# Designing a minibinder for a HypC family chaperone

The target is a HypC/HybG/HupF family hydrogenase formation chaperone from the TACK group of archaea. Its modelled binding site spans a long helix, the neighbouring strands and loops, and the N-terminus.

Target sequence: MCLGVPAKIVSIDKNTMIGIGDFGGVRRRIDLRLVPNVRVGEYVIVHAGAAIGKIDRREAEKTLSIWMEIMGLMGEESVRKTS

The binder has 64 residues in three helices and starts as: GEERYRRILERAEKIVEKYRREGSERAKIFAENLLRAVETIYRIYEETDGNIEDVFDYIIYPPQ

Predicted structure:
Amino acid sequence: MCLGVPAKIVSIDKNTMIGIGDFGGVRRRIDLRLVPNVRVGEYVIVHAGAAIGKIDRREAEKTLSIWMEIMGLMGEESVRKTS
Amino acid sequence: GEERYRRILERAEKIVEKYRREGSERAKIFAENLLRAVETIYRIYEETDGNIEDVFDYIIYPPQ
Repeated sequence: MCLGVPAKIVSIDKNTMIGIGDFGGVRRRIDLRLVPNVRVGEYVIVHAGAAIGKIDRREAEKTLSIWMEIMGLMGEESVRKTS
Repeated sequence: GEERYRRILERAEKIVEKYRREGSERAKIFAENLLRAVETIYRIYEETDGNIEDVFDYIIYPPQ
């Protein structure tokens, strides 16, 4: 399964080229070595833990919306828990 | 169960259809790829007892 999920860059450690990406509310570490000129606030496509390219904000937001809607379905069908 | 999966798939198809009409080419491709992954996403969600973060990590950091 090959998905490139967009993330907004929240922070960058220039010494390690590890950044924190925000995937619509979930934050994870991202290897940024393939996009060394990326800046905080820009969006990247992430595959297998690494940013493989930049994506413009509008495209990223649309793609993340799809992602969040589909992931939300899993929780909605499970909300019937007793608490 | 299979009934719950089918309901999730139907809803996912409707979501993807919306982006087919209104999305850019990248959004359409992503939506199609995600729709194909719904079965795997659902299975992992069930196997991890509803742990959404494990599902997320599987997608972002897929095993080889």

Every structure and binding effect described here is computed, not measured. Each design is compared with the working design, the best one so far.

1. Binder Y58, in helix 3, rests against target M1. What happens when Y58F removes its hydroxyl?

Prediction: Binding is expected to stay about the same, so the starting sequence remains the working design. F58 keeps no consistent contact with the target, which suggests that its predecessor's contact with M1 contributes little.

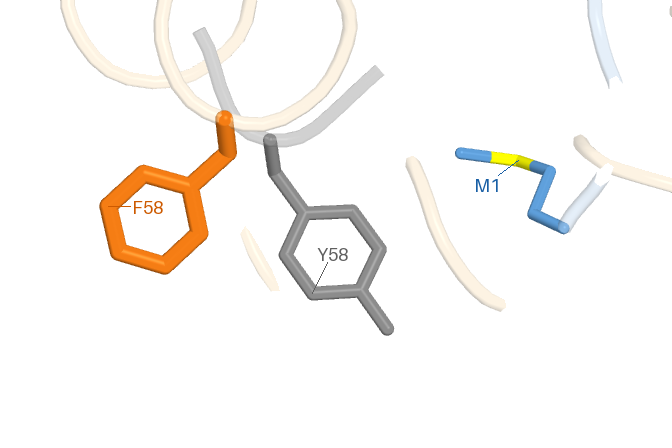
Y58F beside target M1, with the old side chain gray, the new one orange and the target blue. Here and below, any dashes link polar atoms that lie close in one sampled model; only those that persist from model to model count as bonds in the text.

2. Binder A12, in helix 1, only grazes target I70 and L73. How does A12K fare?

Prediction: The edit is expected to hurt, and A12 stays. The modelled complex is too uncertain for its contacts to be read. A long, charged side chain may fit poorly beside these hydrophobic residues.

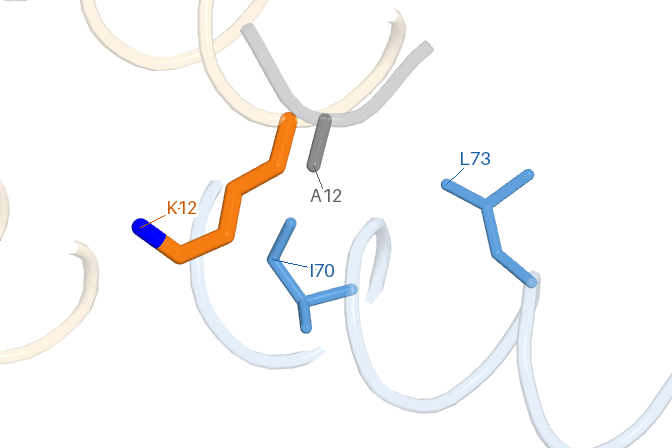
A12K near target I70 and L73.

3. In the binder's tail, P62 lies against target A48. What follows from P62H?

Prediction: It is predicted to strengthen binding and joins the working design. H62 only brushes A48, but binder L34 now reaches target L3, and binder I41 reaches target M71. Releasing proline's backbone constraint may let the binder settle better.

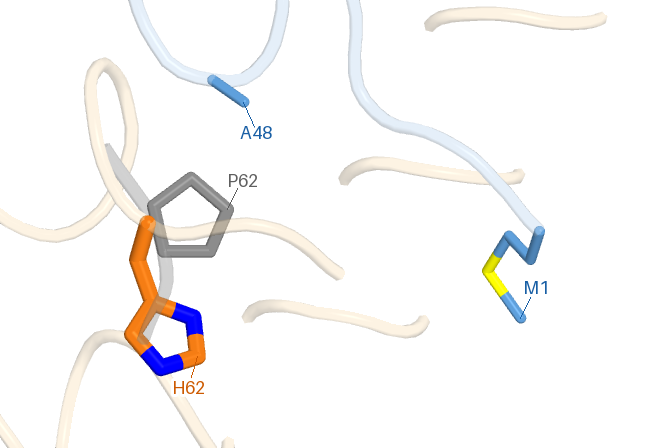
P62H with target M1 and A48.

4. Binder D57, in helix 3, forms a salt bridge with target R28. Does the extra length of D57E matter?

Prediction: The edit is predicted to weaken binding and is dropped. The bridge survives, while binder I52 loses target M74. Accommodating the longer acid may shift helix 3.

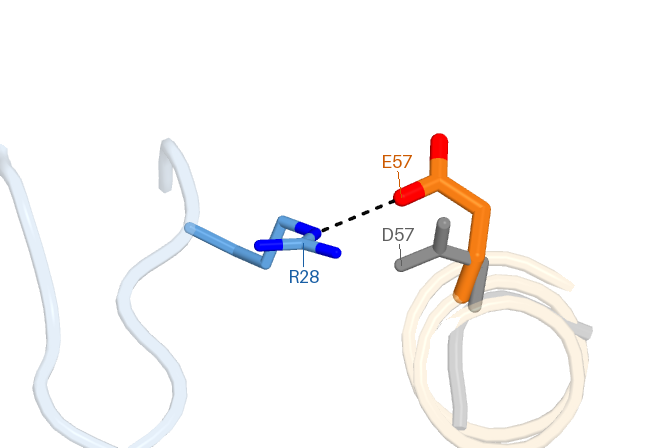
D57E with target R28.

5. Binder A12 skims target I70 and L73, while binder I41 (helix 2) and I52 (helix 3) meet target M71 and M74. What do A12L, I41V and I52V do together?

Prediction: They are expected to hurt greatly, and none is kept. L12 meets I70 and V52 retains the methionines, but V41 loses M71. Binder L34 also leaves target I66. Redistributing bulk probably disturbs the fit along the target helix, though this design cannot single out an edit.

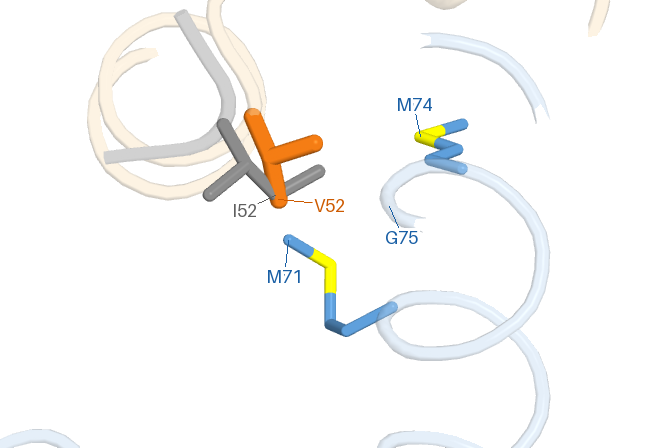
I52V with target M71, M74 and G75.

6. Binder F56, in helix 3, sits among target V26, W67 and M71. What does F56L do there?

Prediction: This edit is expected to help, and the working design takes it. L56 keeps V26 and W67 and trades M71 for target F23, while binder E53 gains target V26. The smaller hydrophobic side chain may seat helix 3 better against the strands.

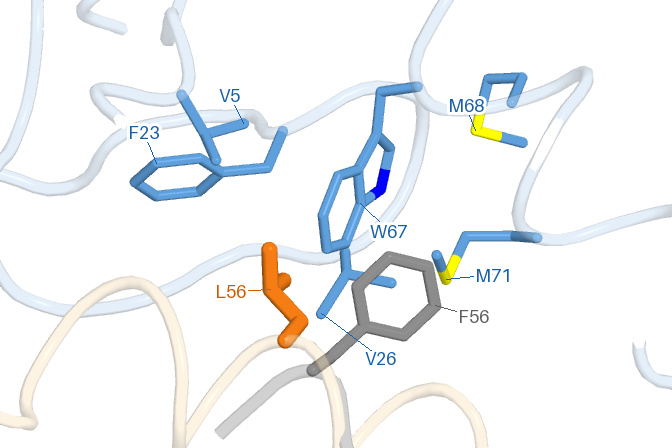
F56L among target F23, V26, W67 and M71.

7. Near the start of helix 1, binder R4 leans on target E77. What is the effect of R4G?

Prediction: Binding is predicted to weaken, so R4 stays. G4 hardly reaches E77, and binder R11 loses its salt bridge to that residue. Glycine removes a positive charge near target acids and may also loosen the helix.

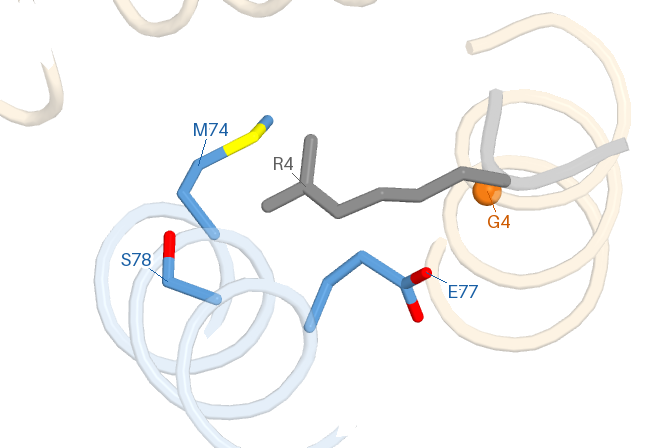
R4G near target M74, E77 and S78.

8. Binder Y19 (helix 1) touches target I66 and hydrogen-bonds to E69. Binder F30 (helix 2) nestles among target L3, T63, I66 and W67, and the binder's terminal Q64 meets target H47. How do Y19E, F30H and Q64A fare?

Prediction: The combination is predicted to weaken binding sharply and is discarded. E19 keeps I66 but loses the hydrogen bond, and A64 moves to target C2. H30 bonds to the backbone of target G4 but gives up L3 and W67. Lost hydrophobic contact and an added acid near E69 could each contribute.

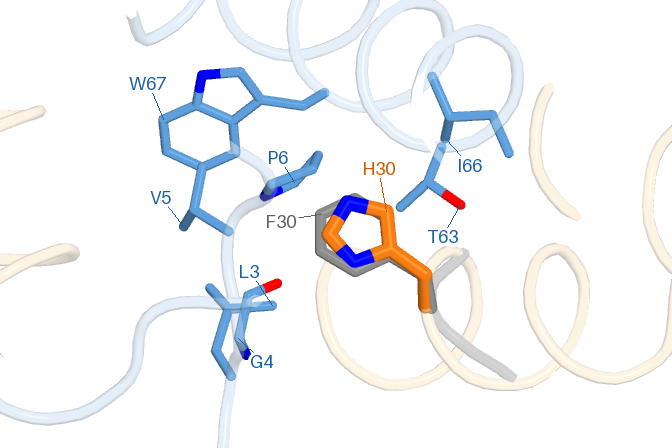
F30H among target L3, G4, T63, I66 and W67.

9. Suppose binder F30, still against target L3, T63, I66 and W67, changes alone. What does F30K do?

Prediction: It is expected to hurt badly, and F30 remains. K30 leaves that cluster and only grazes target I55. This largely hydrophobic pocket seems to favor a nonpolar ring, which also fits the histidine result.

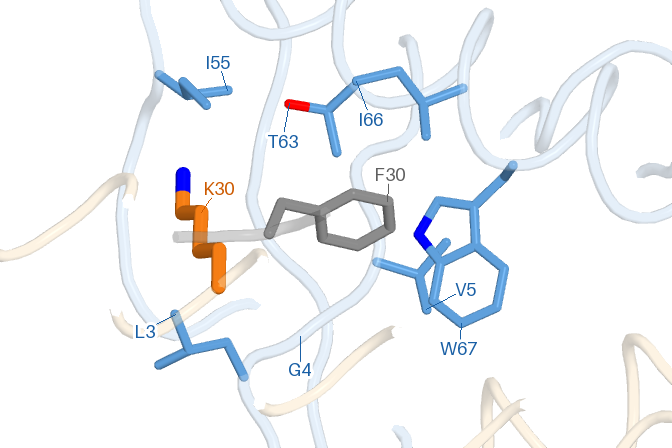
F30K with target L3, I55, T63, I66 and W67.

10. At the end of helix 3, binder I59 touches target L3 and W67. Binder I60 touches target V5, F23 and R28, pairing its backbone with A48 and G49, while binder Q64 meets target H47. What comes of I59L, I60Y and Q64K?

Prediction: Binding is predicted to weaken greatly, so the set is dropped. L59 holds its partners, and K64 just brushes target M1. Y60 keeps F23 and the backbone pairing, but trades V5 and R28 for target V46 and G49. It also hydrogen-bonds to target R29's backbone, which binder Y61 releases. The tyrosine may displace its neighbour, but the edits are not separated.

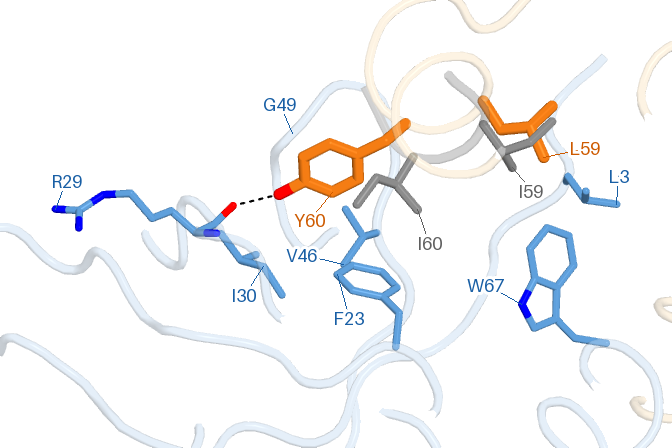
I60Y and I59L with target L3, F23, R29, V46, G49 and W67.

11. Binder R11, in helix 1, lies along target L73 and forms salt bridges with E76 and E77. What about R11Y?

Prediction: The edit is expected to hurt severely and is not kept. In a shifted pose, Y11 hydrogen-bonds to target E69 and touches I70, while binder R7 loses its bridge to E77. A neutral ring apparently cannot replace arginine's charge pairing.

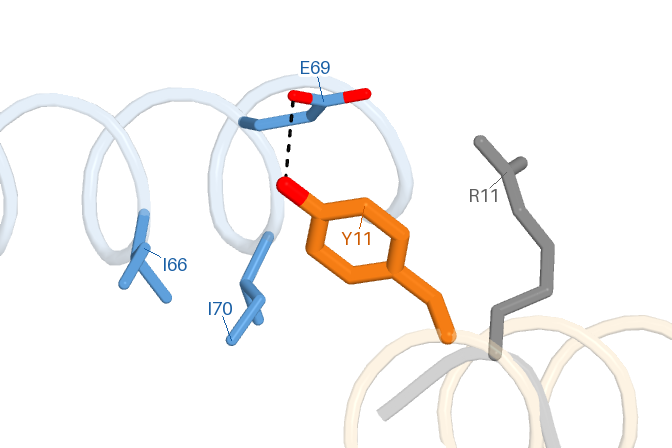
R11Y with target I66, E69 and I70, the old binder overlaid on the new pose.

12. Binder I41 contacts target M71 and M74. What does I41V do on its own?

Prediction: It is predicted to weaken binding, so I41 stays. V41 still reaches the methionines, but binder I52 loses M71. Removing a methyl group may loosen their shared packing, which could explain part of design 5.

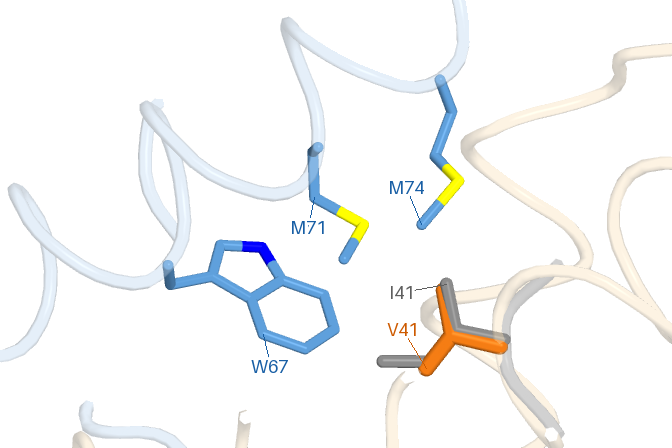
I41V with target W67, M71 and M74.

13. Next along helix 2, binder Y42 rests on target M74. How does Y42L compare?

Prediction: Leucine is expected to hurt greatly, and Y42 is retained. L42 still touches M74 and no other contact changes, so the contacts do not explain the result.

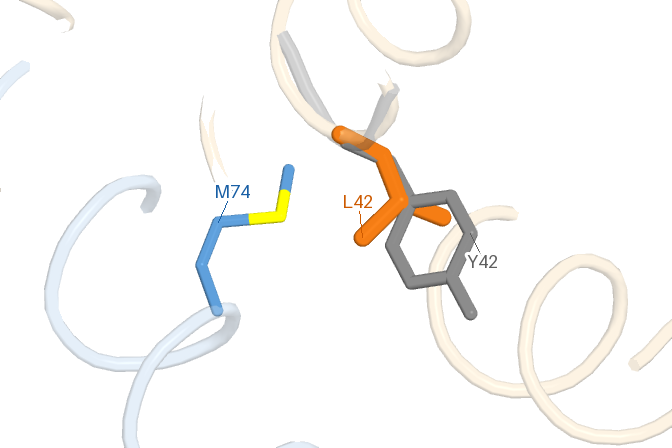
Y42L beside target M74.

14. Return to binder I41, against target M71 and M74. What happens when I41L moves the side chain's branch?

Prediction: Binding is predicted to weaken sharply, leaving the working design unchanged. L41 keeps M71 but loses M74, as does binder Y42. Together with valine, this suggests that both isoleucine's size and its shape matter.

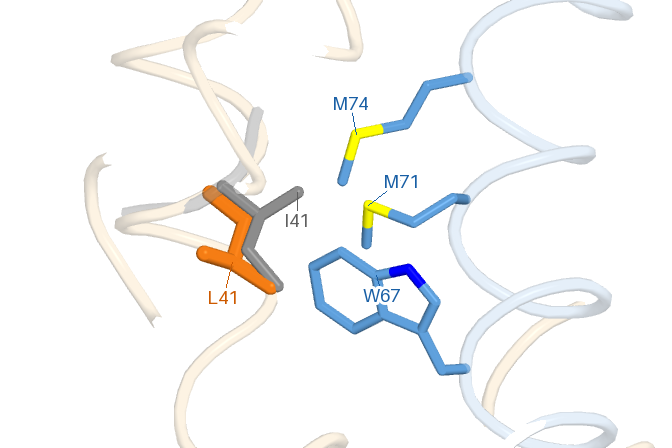
I41L with target W67, M71 and M74.

15. In helix 2, binder A37 grazes target L3, and binder V38 skims target I70 and M74. Binder I52 touches target M71. What do A37N, V38L and I52T bring?

Prediction: Together they are predicted to strengthen binding, and all enter the working design. L38 now sits against M74, N37 remains marginal at L3, and T52 keeps M71. Binder F30 also gains target V5. Leucine's longer reach is a plausible reason, but no edit is tested alone.

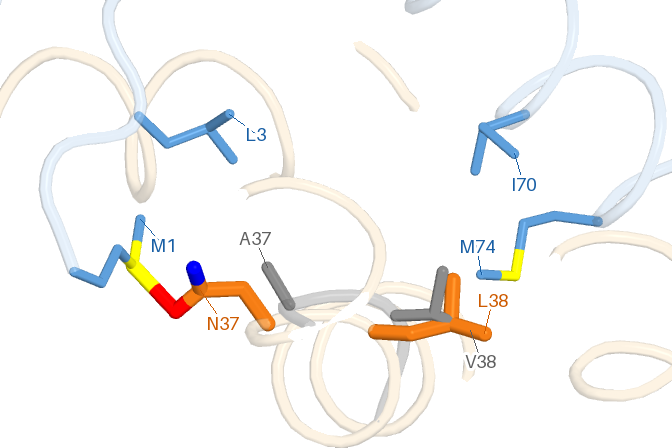
V38L and A37N with target M1, L3, I70 and M74.

16. Binder R11 touches target L73 and pairs with E76 and E77. In helix 2, binder N33 hydrogen-bonds to target C2's backbone, and binder L38 meets target M74. What results from R11Y, N33D and L38I?

Prediction: The set is expected to hurt greatly and is discarded. Y11 keeps only L73, D33 loses the hydrogen bond, and I38 scarcely reaches I70 and M74. Given design 11, the missing salt bridges probably contribute, while the other edits' shares are unknown.

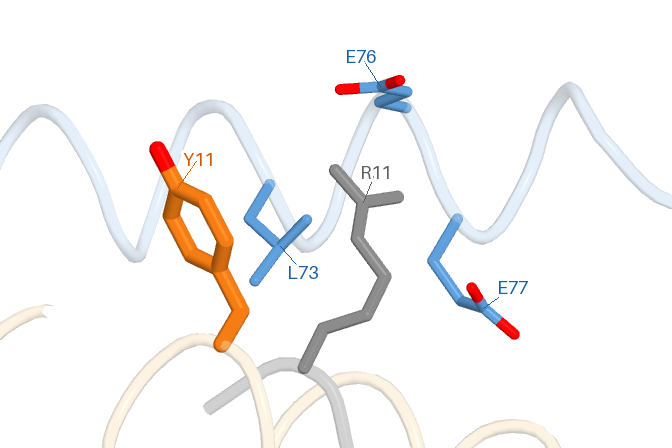
R11Y with target L73, E76 and E77.

Design 15 is the best overall. It carries A37N, V38L, I52T, F56L and P62H, has a confidently modelled interface, and is predicted to bind far better than the start.

Final sequence: GEERYRRILERAEKIVEKYRREGSERAKIFAENLLRNLETIYRIYEETDGNTEDVLDYIIYHPQ

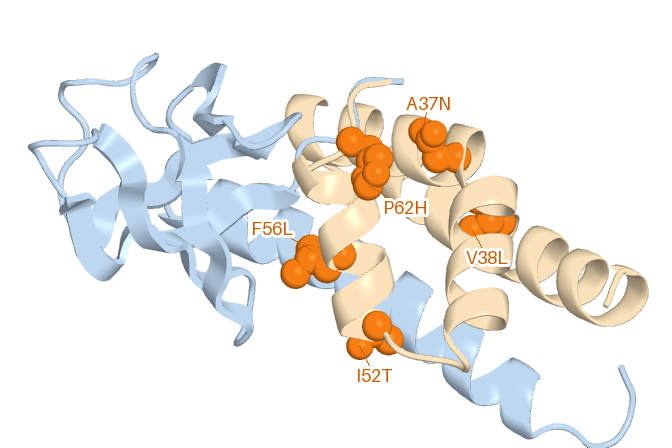
The final complex, with the target pale blue, the binder pale orange and side chains that differ from the start as orange spheres.

What does this target want from a binder? The predictions favor a closely fitted hydrophobic centre. Binder F30 supplies a nonpolar ring against target L3, I66 and W67, with binder L34 alongside. Binder L38, I41, Y42 and Y45 surround target M74, with isoleucine preferred at 41 and tyrosine over leucine at 42. In helix 3, aliphatic L56, I59 and I60 cover the surface around target F23 and W67, and I60 pairs with the target's backbone.

At the edges, the predictions favor arginines at binder positions 4 and 11 facing the target's acidic E76 and E77 patch, aspartate at 57 facing target R28, and histidine over proline at 62. The hydroxyl at 58 appears dispensable. They disfavor lysine at 12 or 30, the loss of either of those arginines, and the assumption that a similar side chain will fit equally well around target M74.